Interviewer: The site is the edge of a β-sheet, where backbone groups, aromatic rings and charged side chains lie close together. A binder has to displace water from all of them and offer something in return. What is the protein?

Designer: A NUDIX domain-containing protein from Actinomycetes, possibly just one domain of it. Every structure and outcome here is an in silico prediction, with nothing measured.

Interviewer: The target sequence is: MDDPKRVRTASVLLVDVQGRLLLQLRDGKAPVGPNKWAIPGGYINPGETPEFAAQRELREETGLVATNASFGLFWHGLRTFSNALGHAEWNVYCAATQAKQEDVVLGEGAAMVFLSPPEIDQLPLVENARYFVRKFLNSAHYQRLRTHR

The starting design, a 92-residue minibinder, is: MNLKGLDPEKESDREILDEIVKLMAKRATGIPLSKFEVEIEFDTNTAEALVEDENGDYKPVATVNYSKEDVDFTQEELDEINKVIERVKKKQ

Modelled complex:
């Protein structure tokens, strides 16, 4: 049973064959992080597992599916970011994709773009995305996923 | 205790690992289990228990590499871990 004061979130660090990450540009009316880039994801609904929620959010926001053998949990914990609503449970997954930019169907936000690490370095990320993306790009998980076939 | 059998990608095993690292933190600090938060980084197979300091910042007070380390526990600590194991079994 979840603490009613805590939100639970699920997100996916999706890596394409060129080693780029799929990131969402939040629109100017977003309640959290307007005009900043975020990892695709959202709240876990009552009754959902974090894994199901991550895959549902990815499909809804991007049209993409990440239910292949590369899908795995990268980070789990309770953490507060300055742009978050109190303490939140973060379930951050990662996966490889064969999808290309033209396969993305924008379901939320102003843009959904596969971005290279140098491009990401120049972007305003929401605080949680900045934290997780930087850890991920320096991880063995990322190196393995960028070479996944 | 041999932690190598745990798969913390599974929520039930993660609950067990959470209890283990919180008990390590209680041993190190004397602070009650309810005060700790737990983080797991799956790239490094690392679980950490953290506690809030006087400035509101969370600081790690116990760390374990659950793929490499064994942790010795007292019988009292083992009893607490076994309660969690039994609880997660009933959820399955």
């Amino acid at each position: 049973m979840d603490d009613p004061k805590r939100v639970r979130t699920a997100s996916v660090l999706l890596v394409d064959v060129q080693g780029r990450l799929l990131l969402q540009l939040r629109d100017g009316k977003a309640p959290v992080g307007p005009n900043k880039w975020a990892i695709p994801g959202g709240y876990i609904n009552p009754g959902e597992t974090p894994e199901f929620a991550a895959q549902r959010e990815l499909r809804e926001e991007t049209g993409l599916v990440a239910t292949n053998a590369s899908f795995g949990l990268f980070w789990h914990g309770l953490r507060t970011f300055s742009n978050a609503l109190g303490h939140a449970e973060w379930n951050v997954y990662c996966a490889a994709t064969q999808a290309k930019q033209e396969d993305v169907v924008l379901g939320e936000g102003a843009a959904m773009v596969f971005l290279s690490p140098p491009e990401i370095d120049q972007l305003p990320l929401v605080e949680n995305a900045r934290y997780f993306v930087r850890k991920f790009l320096n991880s063995a998980h990322y190196q393995r996923l960028r070479t996944h076939r | 205790m041999n932690l190598k059998g745990l798969d913390p990608e599974k929520e039930s095993d993660r609950e067990i690992l959470d209890e283990i690292v919180k008990l390590m933190a209680k041993r190190a600090t004397g602070i009650p289990l309810s005060k700790f938060e737990v983080e797991i980084e799956f790239d490094t197979n690392t679980a950490e228990a953290l506690v809030e300091d006087e400035n509101g910042d969370y600081k790690p007070v116990a760390t374990v590499n659950y793929s490499k380390e064994d942790v010795d526990f007292t019988q009292e600590e083992l009893d607490e871990i076994n309660k969690v194991i039994e609880r997660v079994k009933k959820k399955q």

How do they meet?

Designer: The binder's first strand and the loop after it run along the target's edge strand, with binder I40 and F42 making backbone hydrogen bonds to target H76 and F74. Binder E37, E39 and E41 form salt bridges to target R6, R79 and K135. This design is our template until a variant improves on it.

Interviewer: What does E9→Y + E37→Q + F42→V do?

Designer: It is predicted to bind worse, with no reliable pose. In the template, E9 touches target L73, E37 pairs with target R6, and F42 covers target L73 through H76. Glutamine gives up the charge and valine reaches less far, but I cannot separate the effects.

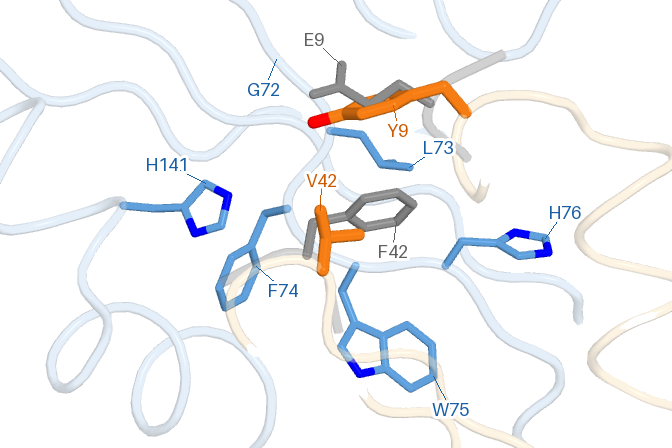
F42→V and E9→Y near target L73, F74, W75 and H76, with old side chains gray, new ones orange and target residues blue. Throughout, dashed lines are the polar contacts of just the one model drawn; the discussion ignores those that don't recur across predictions.

Interviewer: And F42→L + R87→K?

Designer: Predicted affinity is about the same, so the template stays. Leucine keeps the backbone bond and the packing on target L73 and F74, while losing W75 and H76. Binder D43 also stops packing on target H141. Position 87, in the binder's second helix, has no lasting contact either way. The ring at 42 seems dispensable.

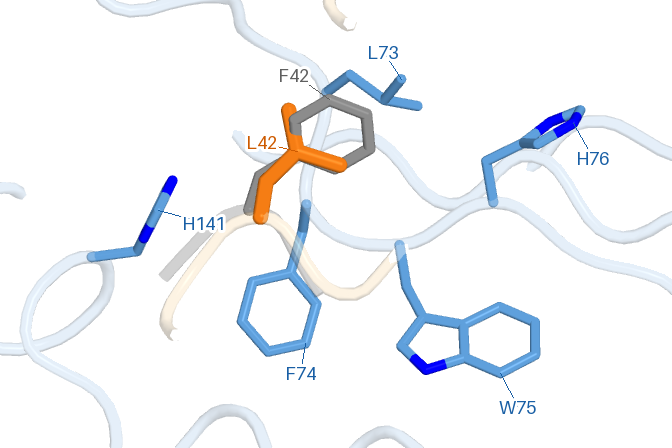
F42→L beside target L73, F74, W75 and H76.

Interviewer: How about E9→D + E39→Q + I40→V + F42→Y?

Designer: That variant is predicted to bind far worse, and its placement is uncertain. Glutamine cannot reproduce E39's salt bridge to target R79, and tyrosine adds a hydroxyl to a ring that lay against largely nonpolar surface. The side chains at 9 and 40 also shorten, so the cause is unresolved.

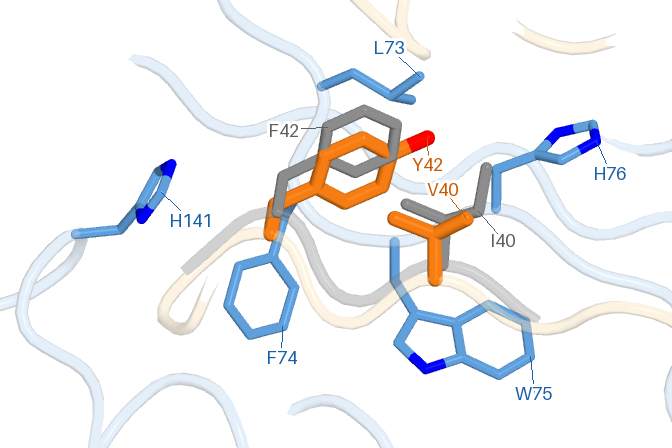
F42→Y and I40→V, with the variant laid onto the earlier pose, near target L73 through H76.

Interviewer: What happens with E39→F + I40→T?

Designer: Predicted affinity is much lower, and no convincing complex forms. Template E39 lies against target W75 while pairing with R79, and phenylalanine could supply the packing but not the charge. Threonine still has the backbone groups that I40 offers target H76, though it makes the side chain polar.

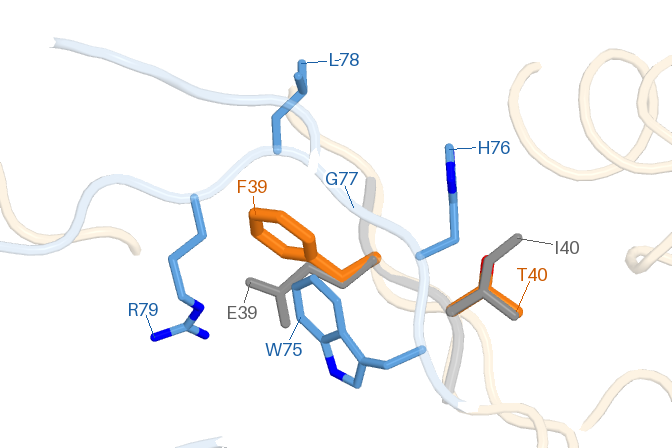
E39→F and I40→T, with the variant laid onto the earlier pose, near target W75, H76 and R79.

Interviewer: And E39→F + F42→L?

Designer: The pair is predicted to be very harmful, leaving no trustworthy pose. Since leucine at 42 is tolerated alongside R87→K, suspicion falls on E39→F, which would leave target R79 without that acidic partner.

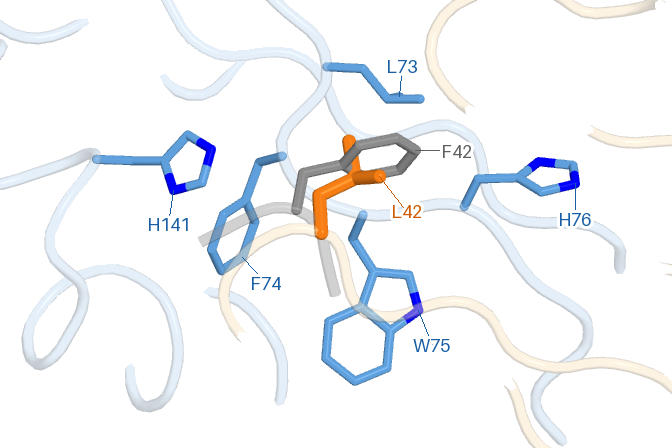
F42→L next to target L73, F74, W75 and H76.

Interviewer: What about K35→E + E41→D + D70→E?

Designer: It is predicted to bind better and becomes the template. On the binder strand, D41 keeps the salt bridge to target K135 but drops the packing on W75, so a shorter acid apparently suffices. Loop positions 35 and 70 have no steady hold on the target before or after. The contacts do not explain the gain.

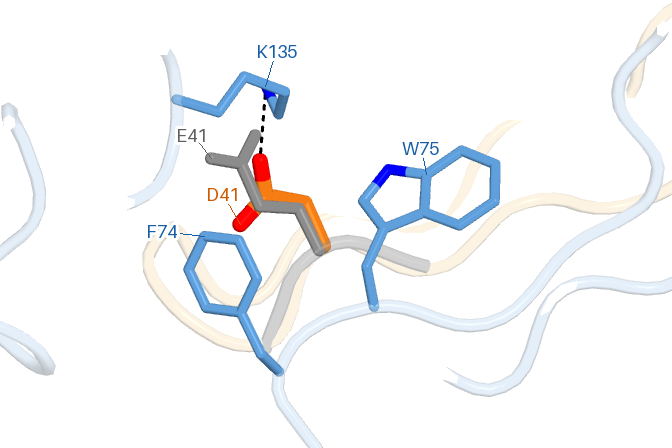
E41→D near target F74, W75 and K135.

Interviewer: On that template, what does F42→L + K91→R do?

Designer: The combination is predicted to be helpful, and both replacements carry forward. L42 again keeps target L73 and F74 and gives up W75 and H76, while position 91 makes no stable contact. Elsewhere, binder E9 gains packing on target G72, binder R14 on target L73, and binder E11 forms a salt bridge with target R8. The smaller side chain may let the first helix settle differently, though the earlier L42 variant gains none of this.

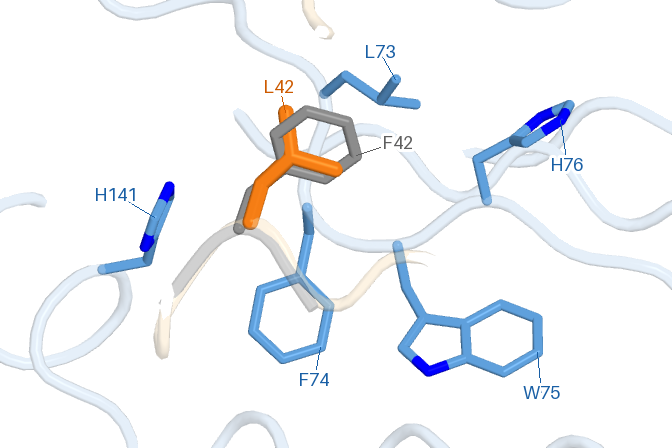
F42→L against target L73 and F74, with W75 and H76 nearby.

Interviewer: How does E11→D + E39→V + D43→Y + Y58→L fare?

Designer: It is predicted to bind much worse and has no dependable pose. All four positions make polar contacts in the template: E11 with target R8, E39 with R79, D43 with A140 and H141, and Y58 with H87. Shortening one acid and removing the other polar groups could disturb any of them.

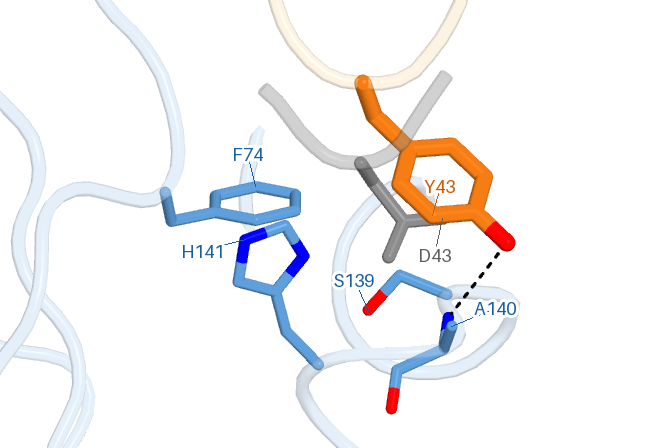
D43→Y near target F74, S139, A140 and H141.

Interviewer: And L6→F + E70→D + R87→K + R91→K?

Designer: Predicted affinity is far higher, making this the template, with 70 and 91 back to their starting residues. None of the four holds a steady target contact, before or after. Yet binder E37 moves off target L78 to pack on R79 and form a salt bridge with it. Binder E9 loses target G72, binder D41 loses a W75 contact it had regained, and binder E11 approaches the like-charged target E89. The new salt bridge may help, but the contacts do not show how the replacements bring it about.

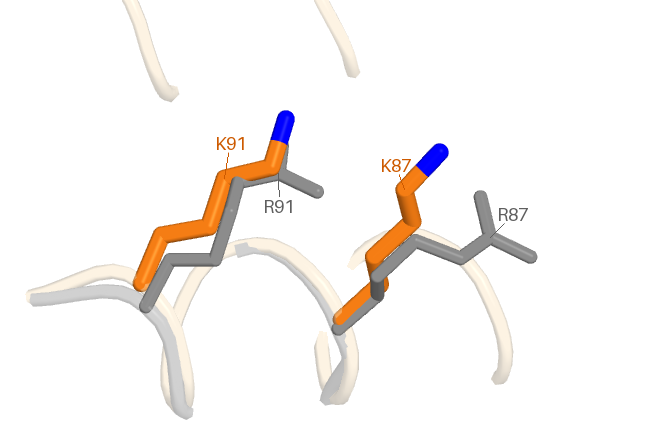
R87→K and R91→K, with the old binder laid onto the new pose and no target residue close enough to draw.

Interviewer: What about E9→A + E37→I + L50→H?

Designer: These are predicted to be very harmful together. Template E37 pairs with target R79 and hydrogen bonds to T80 and H87, whereas isoleucine only rests against L78. A9 loses the hydrogen bond to the backbone of target L73 and hardly reaches that residue. On the binder's second strand, H50 gives up leucine's packing on target R79. Binder D41 and L42 gain contact with target W75, which apparently does not compensate.

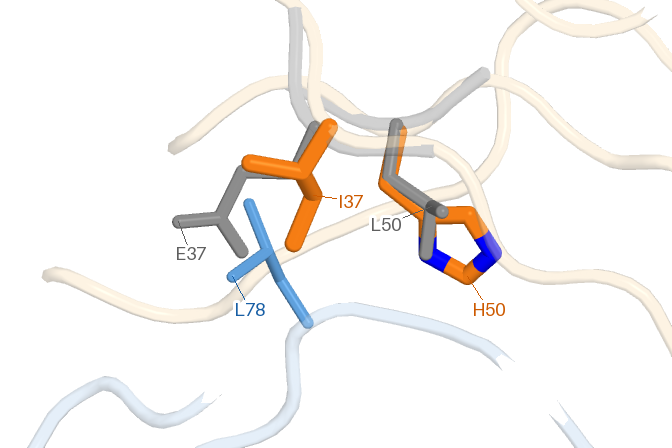
E37→I and L50→H, with the old binder laid onto the new pose, near target L78.

Interviewer: And E37→R + I40→F?

Designer: The variant is predicted to bind worse. R37 packs on target L78 and H87 and still hydrogen bonds to H87, but loses R79 and T80, plausibly because two positive charges repel. F40 keeps its backbone bond to target H76 and adds packing there. Binder V38 loses its backbone bond to target L78, and binder E11 its salt bridge to target R8, so the disturbance spreads.

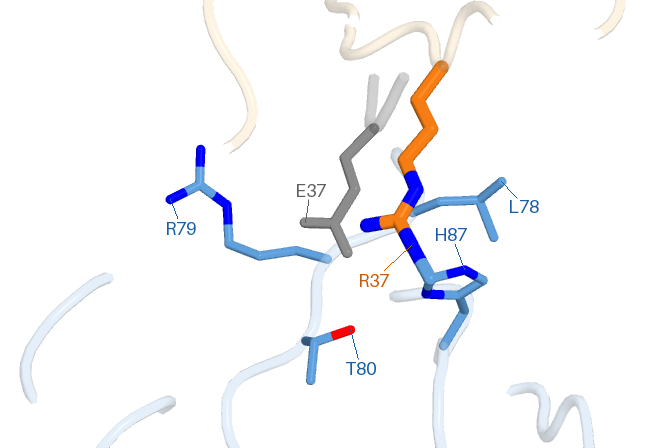
E37→R near target L78, R79, T80 and H87.

Interviewer: What does D18→I + I40→F + D43→H give?

Designer: Much lower predicted affinity, with no well-defined pose. D18, in the first helix, only grazes target H76 and L78, and F40 can keep its backbone bond, as we just saw. I suspect D43→H most: aspartate accepts hydrogen bonds from the backbone of target A140 and H141, and a bulkier, mostly neutral ring would be a poor substitute.

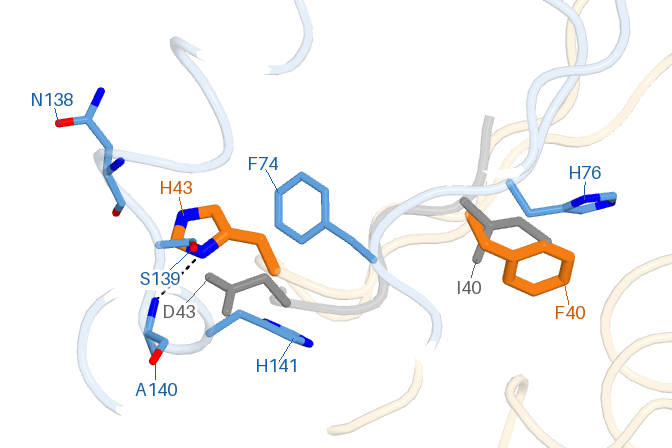
D43→H and I40→F near target F74, H76, S139, A140 and H141.

Interviewer: How about E11→L + D43→F?

Designer: It is predicted to bind far worse, in a different pose. L11 trades the salt bridge with target R8 for packing on H87. F43 leaves target F74 and the S139 to H141 stretch and merely brushes H76. Neither side chain can hydrogen bond, which may be why the binder shifts.

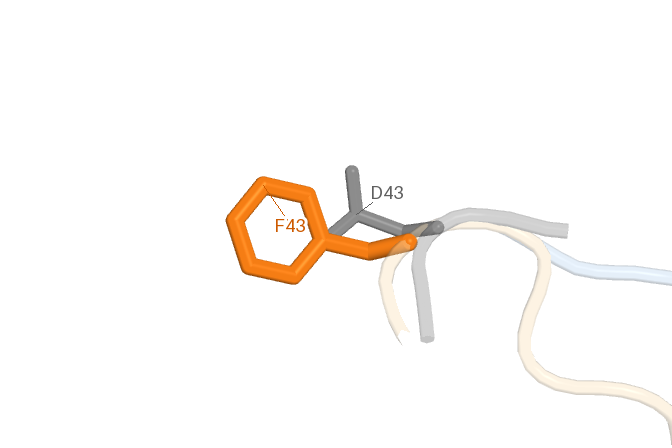
D43→F, with the old binder laid onto the new pose and no target residue near enough to draw.

Interviewer: And E11→D + L42→Y?

Designer: Predicted affinity is far lower, and the binder cannot be placed reliably. Aspartate may fall short of target R8, while tyrosine adds bulk and polarity where L42 meets target L73 and F74. Each also appears in an earlier poor variant, but neither is isolated.

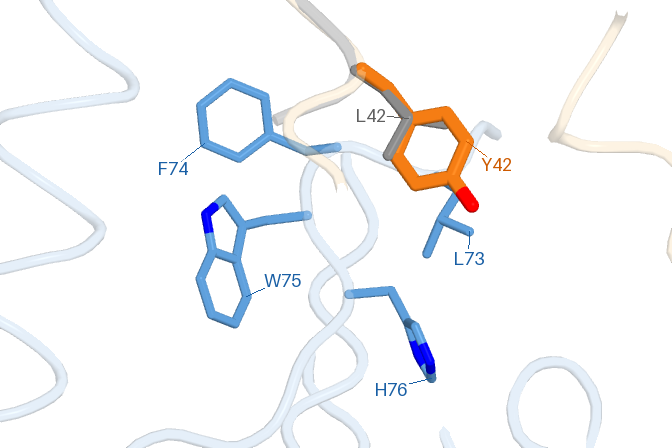
L42→Y beside target L73, F74, W75 and H76.

Interviewer: What about P8→K + E39→H?

Designer: The pair is predicted to be very harmful, with no credible pose. Binder P8 scarcely contacts target L73, though it may stiffen its loop. Template E39 packs on target W75, pairs with R79 and hydrogen bonds to Y131. Histidine lacks its negative charge, which seems the likelier cause.

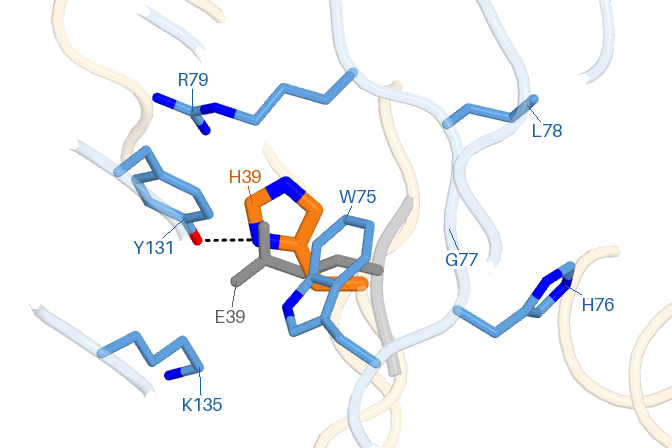
E39→H near target W75, R79 and Y131.

Interviewer: Which design is best overall?

Designer: The one carrying L6→F + K35→E + E41→D + F42→L + R87→K. It has a confidently modelled interface and is predicted to bind far better than the start. Its sequence is: MNLKGFDPEKESDREILDEIVKLMAKRATGIPLSEFEVEIDLDTNTAEALVEDENGDYKPVATVNYSKEDVDFTQEELDEINKVIEKVKKKQ

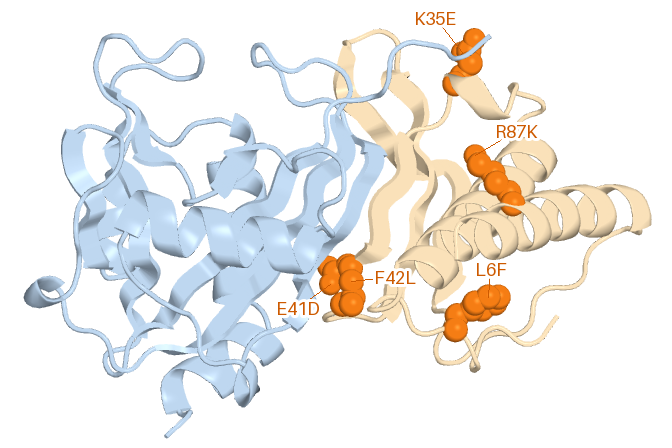
The whole final complex, with the target pale blue, the binder pale orange and side chains that differ from the start as orange spheres.

Interviewer: So what does this target want from a binder?

Designer: The predictions favor strand pairing, with the backbone of binder 38, 40 and 42 bonded to target L78, H76 and F74. Around it they favor acids: E37 and E39 at target R79, D41 at K135, E11 at R8, and D43 at the backbone of A140 and H141. Leucine or phenylalanine at 42 suits target L73 and F74. Binder E9, R14 and L50 add support at target L73, H76 and R79, respectively.

They disfavor losing the acid at 37, 39 or 43, and putting valine or tyrosine at 42. Those replacements always come with others, so the case rests on recurring patterns. Positions away from the interface deserve attention too, since the largest predicted gain comes from residues with no steady target contact.